Mutating a minibinder against a bacterial transcriptional activator domain-containing protein

The target is a bacterial transcriptional activator domain-containing protein from an unclassified Aeromicrobium.

Target sequence: MAVLHELDRTDAVVRGRHHSEWVATLDRLRARGRDDTGLALLLECMAAAEREAWATQGVPPQEYAHRAAVIHRRRRDYAAEVEVLERWIAACPEPRDPYSRLAVRLVKARRLRDAASQARRRA

Starting binder sequence: SIVEELLKFRDKAQALEKEARRRLAEALARGDKEGIAEAQKALEVLKEPREFYLSAKEEIIKSQ

Here is the predicted structure of the unmutated complex.
Amino acid sequence: MAVLHELDRTDAVVRGRHHSEWVATLDRLRARGRDDTGLALLLECMAAAEREAWATQGVPPQEYAHRAAVIHRRRRDYAAEVEVLERWIAACPEPRDPYSRLAVRLVKARRLRDAASQARRRA
Amino acid sequence: SIVEELLKFRDKAQALEKEARRRLAEALARGDKEGIAEAQKALEVLKEPREFYLSAKEEIIKSQ
């Protein structure tokens, strides 16, 4: 069993726990419609996962960005959806597969954002 | 403490890398060849602070 040191865990910690330990809480917040609280926690988990991935030259889990993107899409906040998806892609050390789940979602999010922007210009 | 200073260093190194990646994305969008090359050079140089952080963290862990 590997010896865990407090310093070693600090990169990946959110409110005293490894970022992955918040997934059940994120599920409960989503199920109860507590999306503002859920987004705040998602951003903390994303930041911790990015620190962890930066330190290891790994890839942060895409799940936090996906969860945030779903909330933003439901709110029709397409700019925020594009932002969080682009954030995850930028955190990856290598080019992303254009057919991956989040890459495909990003294409649609950009189209929705652009369509909304164009509609405002016509009005 | 030494740990606090190392974490401050980590935060700075990560922030610099995030900024370099942002500059790269902007230069790519504009087709700015000079900007692309500058951002790529910055990212290459920024490998050294990251490697220093990892080595320093490992040394502290081994000493405890």

All structures and effects on binding described here came from computation, and none was measured in an experiment.

Introduced into the starting design, E17T and L46G were predicted to strengthen binding. In the binder's first helix, T17 kept the hydrogen bond and packing that glutamate had made with target W54, using a shorter, uncharged side chain. Position 46, in the second helix, had no lasting contact before or after. Elsewhere, binder V3 met target V3 and L7, and binder R21 hydrogen-bonded to the backbone of target A91. Neither mutation could be credited alone, and the pair became the incumbent.

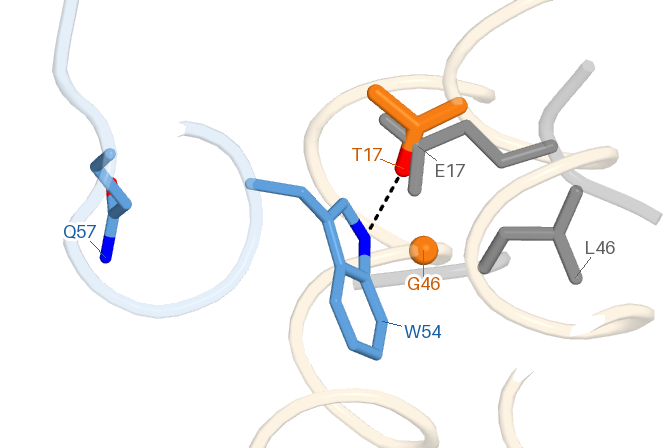
E17T and L46G near target W54 and Q57, with old side chains in gray, new ones in orange and target residues in blue. The close-ups each come from a single predicted structure, whose polar contacts are dashed; the discussion ignores those that don't recur across predictions.

The next step made two mutations in the first helix, L7F and A13Y, and the computed outcome was a large decline. F7 reached target L7 and T10 more fully than leucine had, but Y13 only grazed target W54, against which alanine had fitted. Binder V3 lost its contacts, and binder R50 lost a hydrogen bond to the backbone of target A55. The added bulk may have disturbed how the helices sat. Both mutations were dropped.

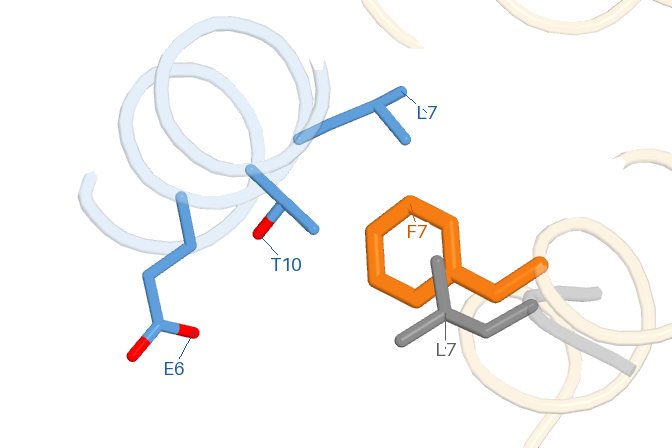
L7F beside target E6, L7 and T10.

Against the incumbent, the A13H and K57H variant lost heavily on predicted affinity. No reliable bound arrangement emerged, so only the old contacts offered clues. Binder A13 had rested against target W54, while K57, in the second helix, had lain along target L7 and formed a salt bridge with target D11. Histidine is bulkier than alanine, and shorter and usually less charged than lysine, so either replacement could have been responsible.

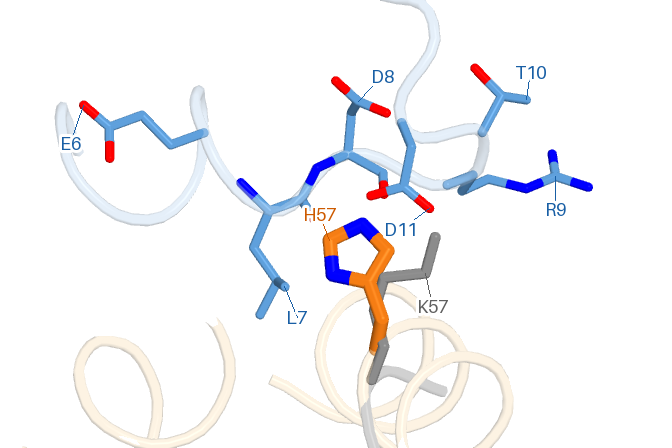
K57H laid onto the earlier design's pose, near target L7, D8 and D11.

Swapped into the incumbent, Q14M and P49A boosted modelled binding. In the first helix, Q14 had touched target R51 and W54, and methionine extended this to target E50, plausibly because a flexible nonpolar chain suits the aromatic ring and the carbon stems of its charged neighbours. Position 49 made no persistent contact, though replacing proline may have steadied the second helix. Binder K57 and E58 also engaged target R9, while binder V3 and L28 lost some contact. Both mutations were carried forward.

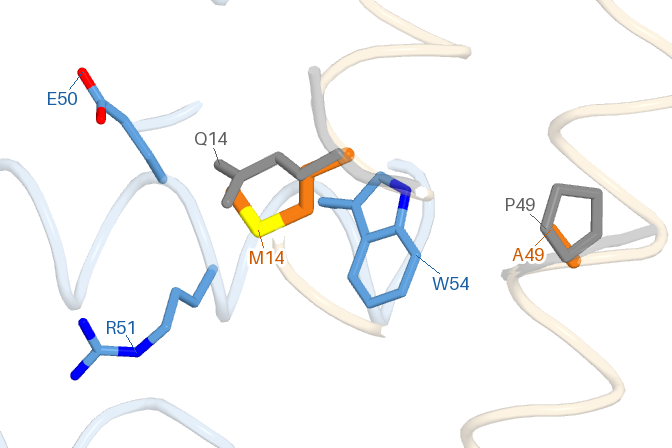
Q14M and P49A, with target E50, R51 and W54.

M14V, K18M and K47E followed, and the predicted outcome was an improvement. Binder V14 still met target R51 and W54 but gave up E50. M18, a turn along the helix, covered target E50, A90 and A91, where lysine had only brushed A90, and an uncharged chain seemed a natural match for those alanines. In the second helix, E47 turned a marginal contact with target Q57 into a hydrogen bond. The pose shifted too, with binder K57 leaving target R9 and forming a salt bridge to D8. The triple mutant became the incumbent.

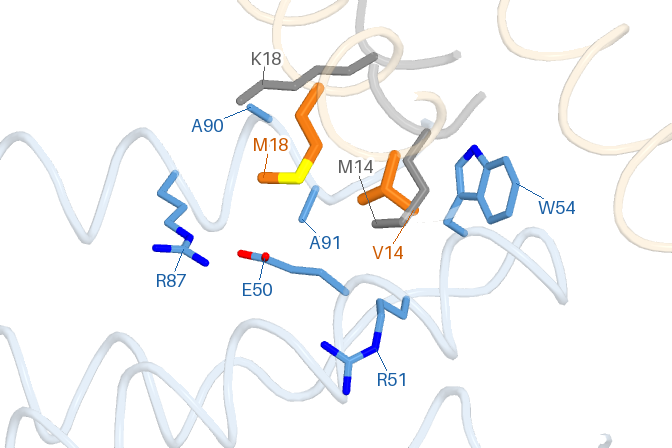
M14V and K18M among target E50, R51, W54, A90 and A91.

Against this new incumbent, the E4K, R30S and Q40R variant roughly tied on predicted affinity. Positions 4 and 30, in the first helix, and 40, in the second, had no lasting target contact with either side chain, which probably explained why changing their charges mattered so little. Binder R50 lost its hydrogen bond to the backbone of target W54 without evident cost. The mutations were not kept.

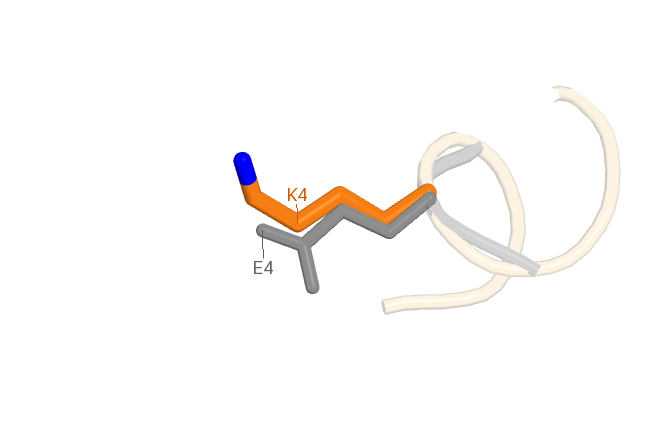
E4K, with no target residue close enough to be drawn.

Placed in the second helix, G46L and I60V left modelled binding about the same. Binder G46 had skimmed target W54, whereas the restored leucine made no stable contact, and V60 sat more firmly against target L7 than isoleucine had. Binder R50 again lost its bond to the W54 backbone. The tie hinted that E17T had mattered more than L46G in the first step, although the background had changed and I60V could have masked an effect. The incumbent stayed.

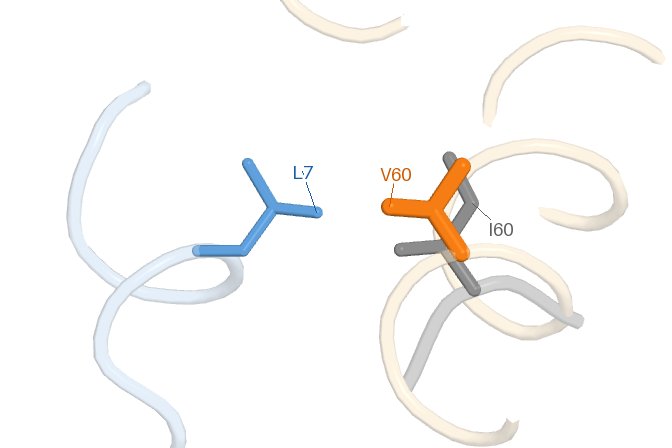
I60V next to target L7.

E4K and Q40R were then tried without R30S, and the computed outcome was essentially no change. Both binder positions remained clear of the target, and a new contact between binder L7 and target T10 brought no apparent benefit. This argued against R30S having concealed a gain from the other two mutations, and they were again set aside.

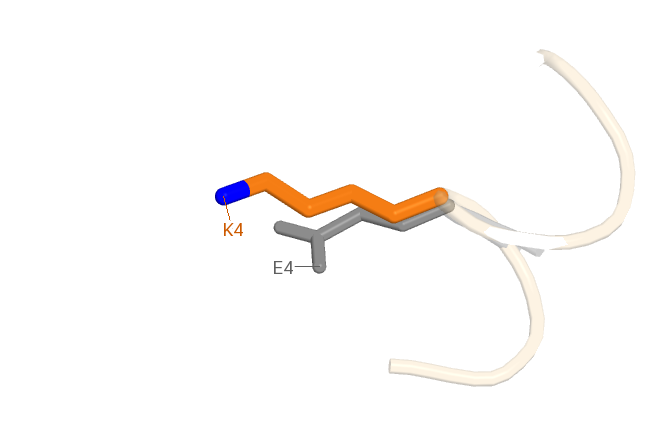
The binder's E4K site, too far from the target for any of its residues to appear.

Compared with the incumbent, the A13W and M18Y variant lost on predicted affinity. Binder W13 still lay against target W54. Y18 retained methionine's partners, target E50, A90 and A91, and added both contact with W54 and a hydrogen bond to the E50 backbone, while binder I61 reached target L4. These richer contacts did not explain the decline. Crowding was one possibility, since every variant with a larger residue at position 13 had fared worse. The incumbent was retained.

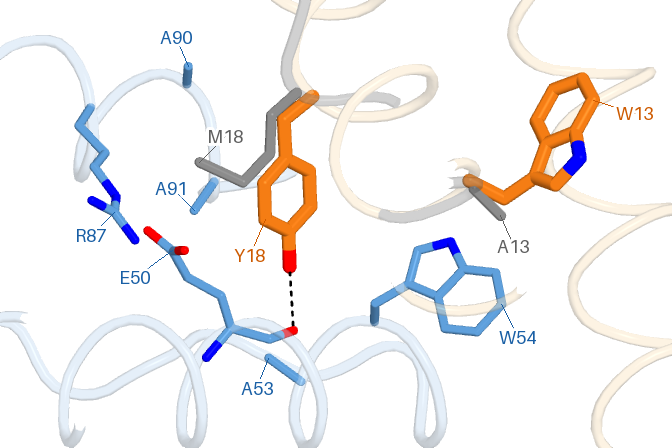
M18Y and A13W around target E50, W54, A90 and A91.

Added to the incumbent, E26A and R30S did not appreciably alter modelled binding. Both removed charges from first-helix positions that had no regular contact with the target, and neither replacement made any. Binder K57 lost its salt bridge to target D8, suggesting that this pairing was dispensable while the one with D11 remained. Neither mutation was adopted.

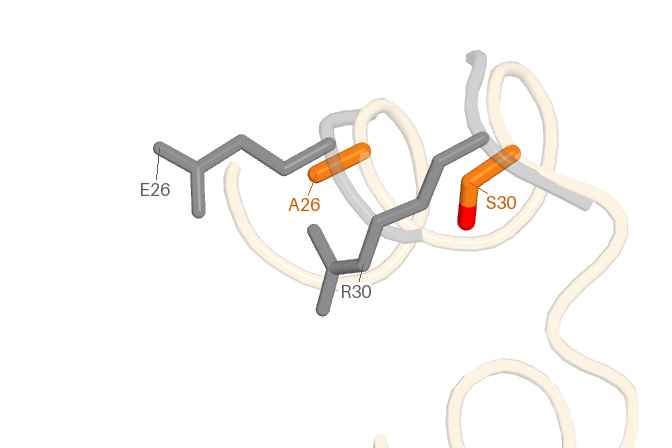
E26A and R30S, with no target residue within drawing range.

Another step combined R23K and Q40R, and predicted binding stayed about level. Binder position 23, in the first helix, exchanged one positive side chain for another, and like position 40 it stayed off the interface. The hydrogen bond from binder R50 to the target W54 backbone disappeared in yet another tie, so it seemed to contribute little by itself. The incumbent stood.

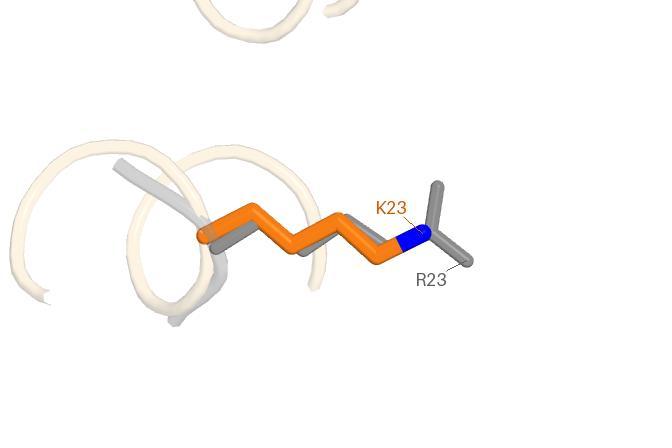
R23K, shown without target residues because none lies nearby.

Against the incumbent, the V14M and R50Y variant fell far behind on predicted affinity, and no trustworthy pose was found. Binder V14 had touched target R51 and W54. R50, in the second helix, had stretched along target W54 and Q57 and hydrogen-bonded to the backbone of W54 and A55. Methionine had already served at position 14 in an earlier incumbent, so suspicion fell on tyrosine, which cannot reproduce arginine's spread of hydrogen-bond donors. Both were discarded.

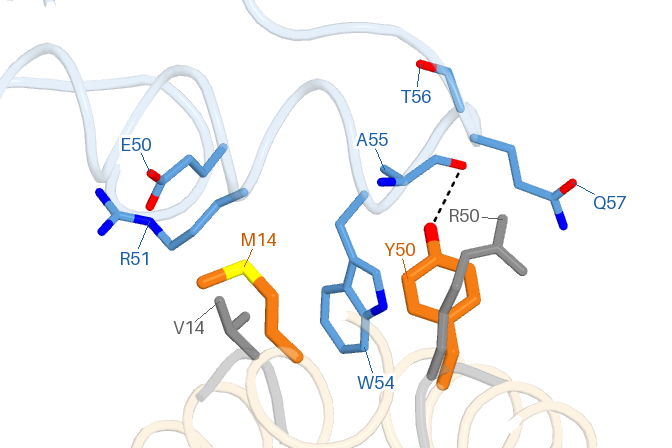
R50Y and V14M, with target R51, W54, A55 and Q57.

Swapped into the second helix, E47D and R50F greatly impaired modelled binding. Aspartate, a carbon shorter than glutamate, no longer reached target Q57. F50 lay against target W54, A55 and Q57, but its ring could not make arginine's hydrogen bonds to the backbone. Binder V14 also lost target R51, and binder Y53 lost its packing with target D11. Covering this patch apparently could not make up for the missing polar contacts, and the incumbent stayed.

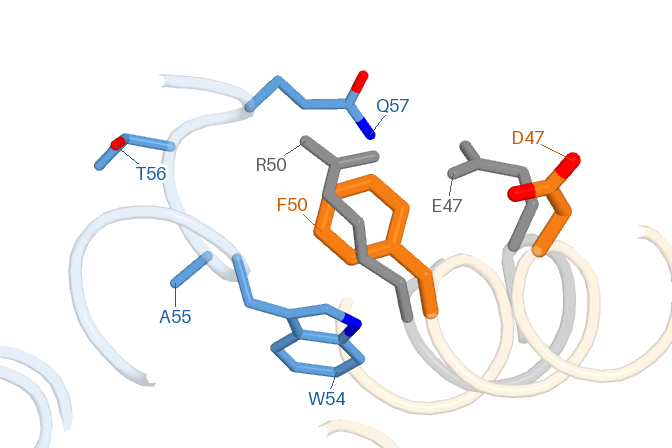
R50F and E47D near target W54, A55 and Q57.

L7M, A49K and R50Q were made together, and the computed outcome was a steep decline. Binder M7 gained a firmer contact with target T10, and K49, like alanine, only skirted target W54. Q50 kept arginine's packing and its bond to the W54 backbone, and hydrogen-bonded to target Q57, but the bond to the A55 backbone was gone, as was binder E47's bond to Q57. Arginine's reach or charge may have been what all its replacements lacked, though none was tested alone. The variant was rejected.

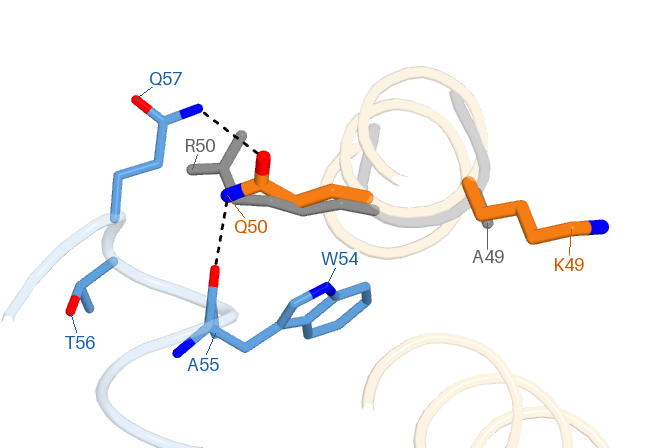
R50Q and A49K beside target W54, A55 and Q57.

Set against the incumbent, the R22A, Y53F and I61V variant lost on predicted affinity. In the first helix, A22 kept little of arginine's contact with target A90. In the second, F53 still met target W54 but, lacking tyrosine's hydroxyl, lost the hydrogen bond and packing with target D11. V61 traded target H5 and L7 for L4. New contacts from binder V3 and L7 did not compensate. The missing hydroxyl was a plausible cause among several, and nothing was carried forward.

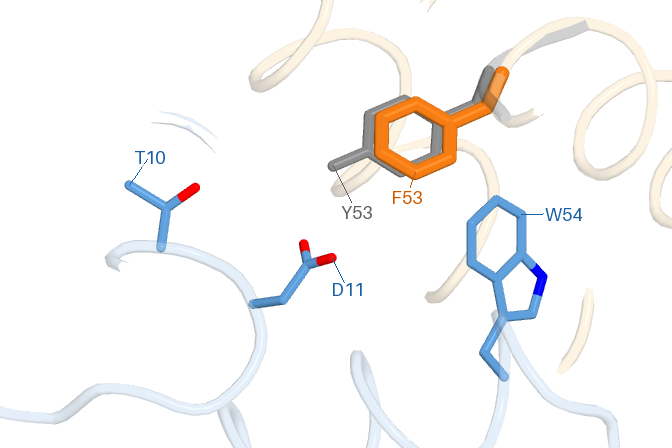
Y53F with target T10, D11 and W54.

Introduced together, Y53K, K57V and Q64T sharply weakened modelled binding and left no dependable pose. Binder Y53 had spanned target D11 and W54, and K57 had formed salt bridges with target D8 and D11 while touching L7. Q64, at the binder's tip, had no lasting contact. Lysine at 53 offered a charge but no ring, and valine at 57 could form no salt bridge, so the likely trouble lay around those aspartates. The incumbent remained.

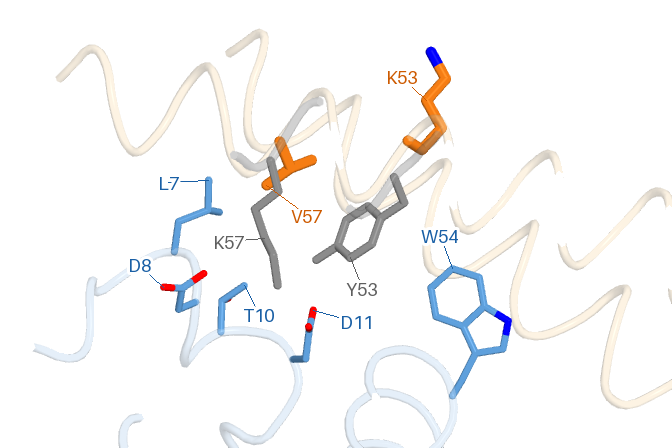
K57V and Y53K laid onto the earlier design's pose, near target L7, D8, D11 and W54.

The first helix then received L7I and V14Q, and the predicted outcome was a large decline. Binder I7 met target L7, where leucine had lightly touched T10. Q14, the starting residue, contacted target R51 and W54 just as valine had, but nearby binder M18 lost target E50 and A90. A polar side chain at 14 may have unsettled this patch, although every variant replacing binder L7 had also done poorly. Neither mutation was kept.

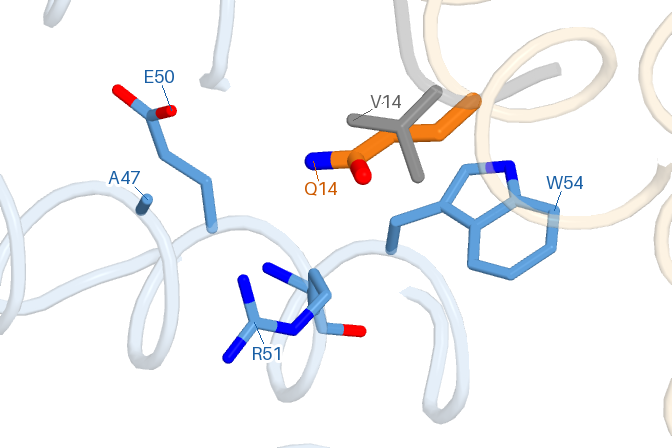
V14Q facing target E50, R51 and W54.

Against the incumbent, the R10W and Y53E variant lost by a wide margin on predicted affinity, with no credible bound structure. In the first helix, R10 had formed a salt bridge with target D11 and lain against R51 and W54, despite sharing R51's charge. Binder Y53 had also engaged D11 and W54. The mutations removed a positive partner for D11 and put a negative charge near it, which probably outweighed any relief of repulsion from R51. Both were dropped.

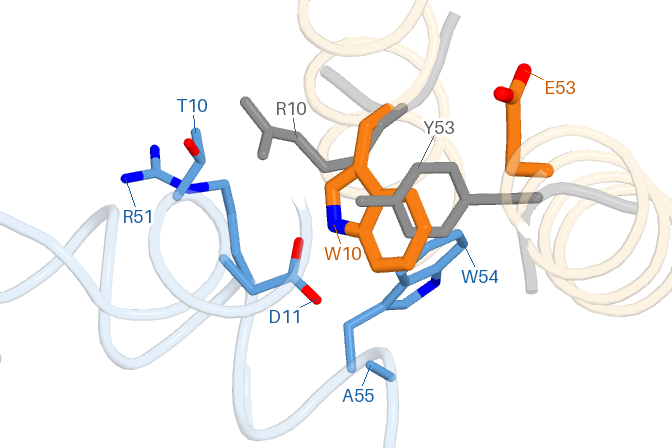
R10W and Y53E around target D11, R51 and W54.

The best design overall was the incumbent from the fifth step, carrying Q14V, E17T, K18M, L46G, K47E and P49A. It had a confidently modelled interface and was predicted to bind far better than the start.

Final binder sequence: SIVEELLKFRDKAVALTMEARRRLAEALARGDKEGIAEAQKALEVGEEAREFYLSAKEEIIKSQ

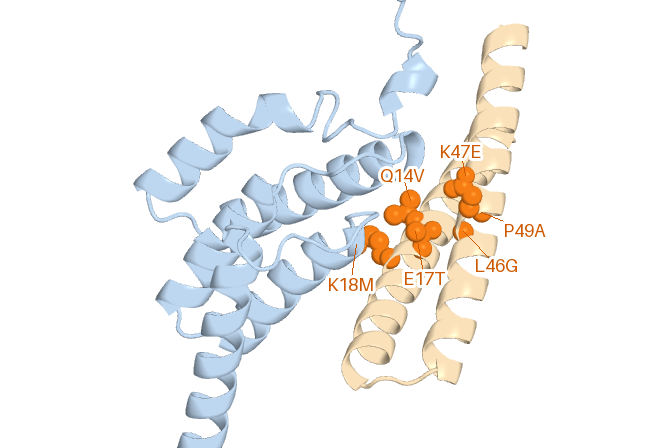
The whole final complex, with the target in pale blue, the binder in pale orange and side chains that differ from the start as orange spheres.

Because mutations came in groups, what this target wants can only be inferred. The predictions favored surrounding target W54 with compact side chains at binder A13, V14 and T17, alongside the longer R10, R50 and Y53. At target D11 they favored positive charges from binder R10 and K57 and a hydroxyl from Y53, with K57 and I61 also resting against target L7. Arginine at binder position 50 suited the backbone of target W54 and A55, and glutamate at 47 could reach target Q57. Near target E50, A90 and A91, the preference was for flexible, nonpolar methionine at binder position 18, supported by R21 and R22.

The predictions disfavored variants that enlarged binder A13, replaced binder L7 or R50, returned glutamine to position 14, or removed any of the partners of target D11, even when new contacts appeared. Mutations at binder positions 4, 23, 26, 30 and 40, away from the interface, were tolerated but offered no predicted gain.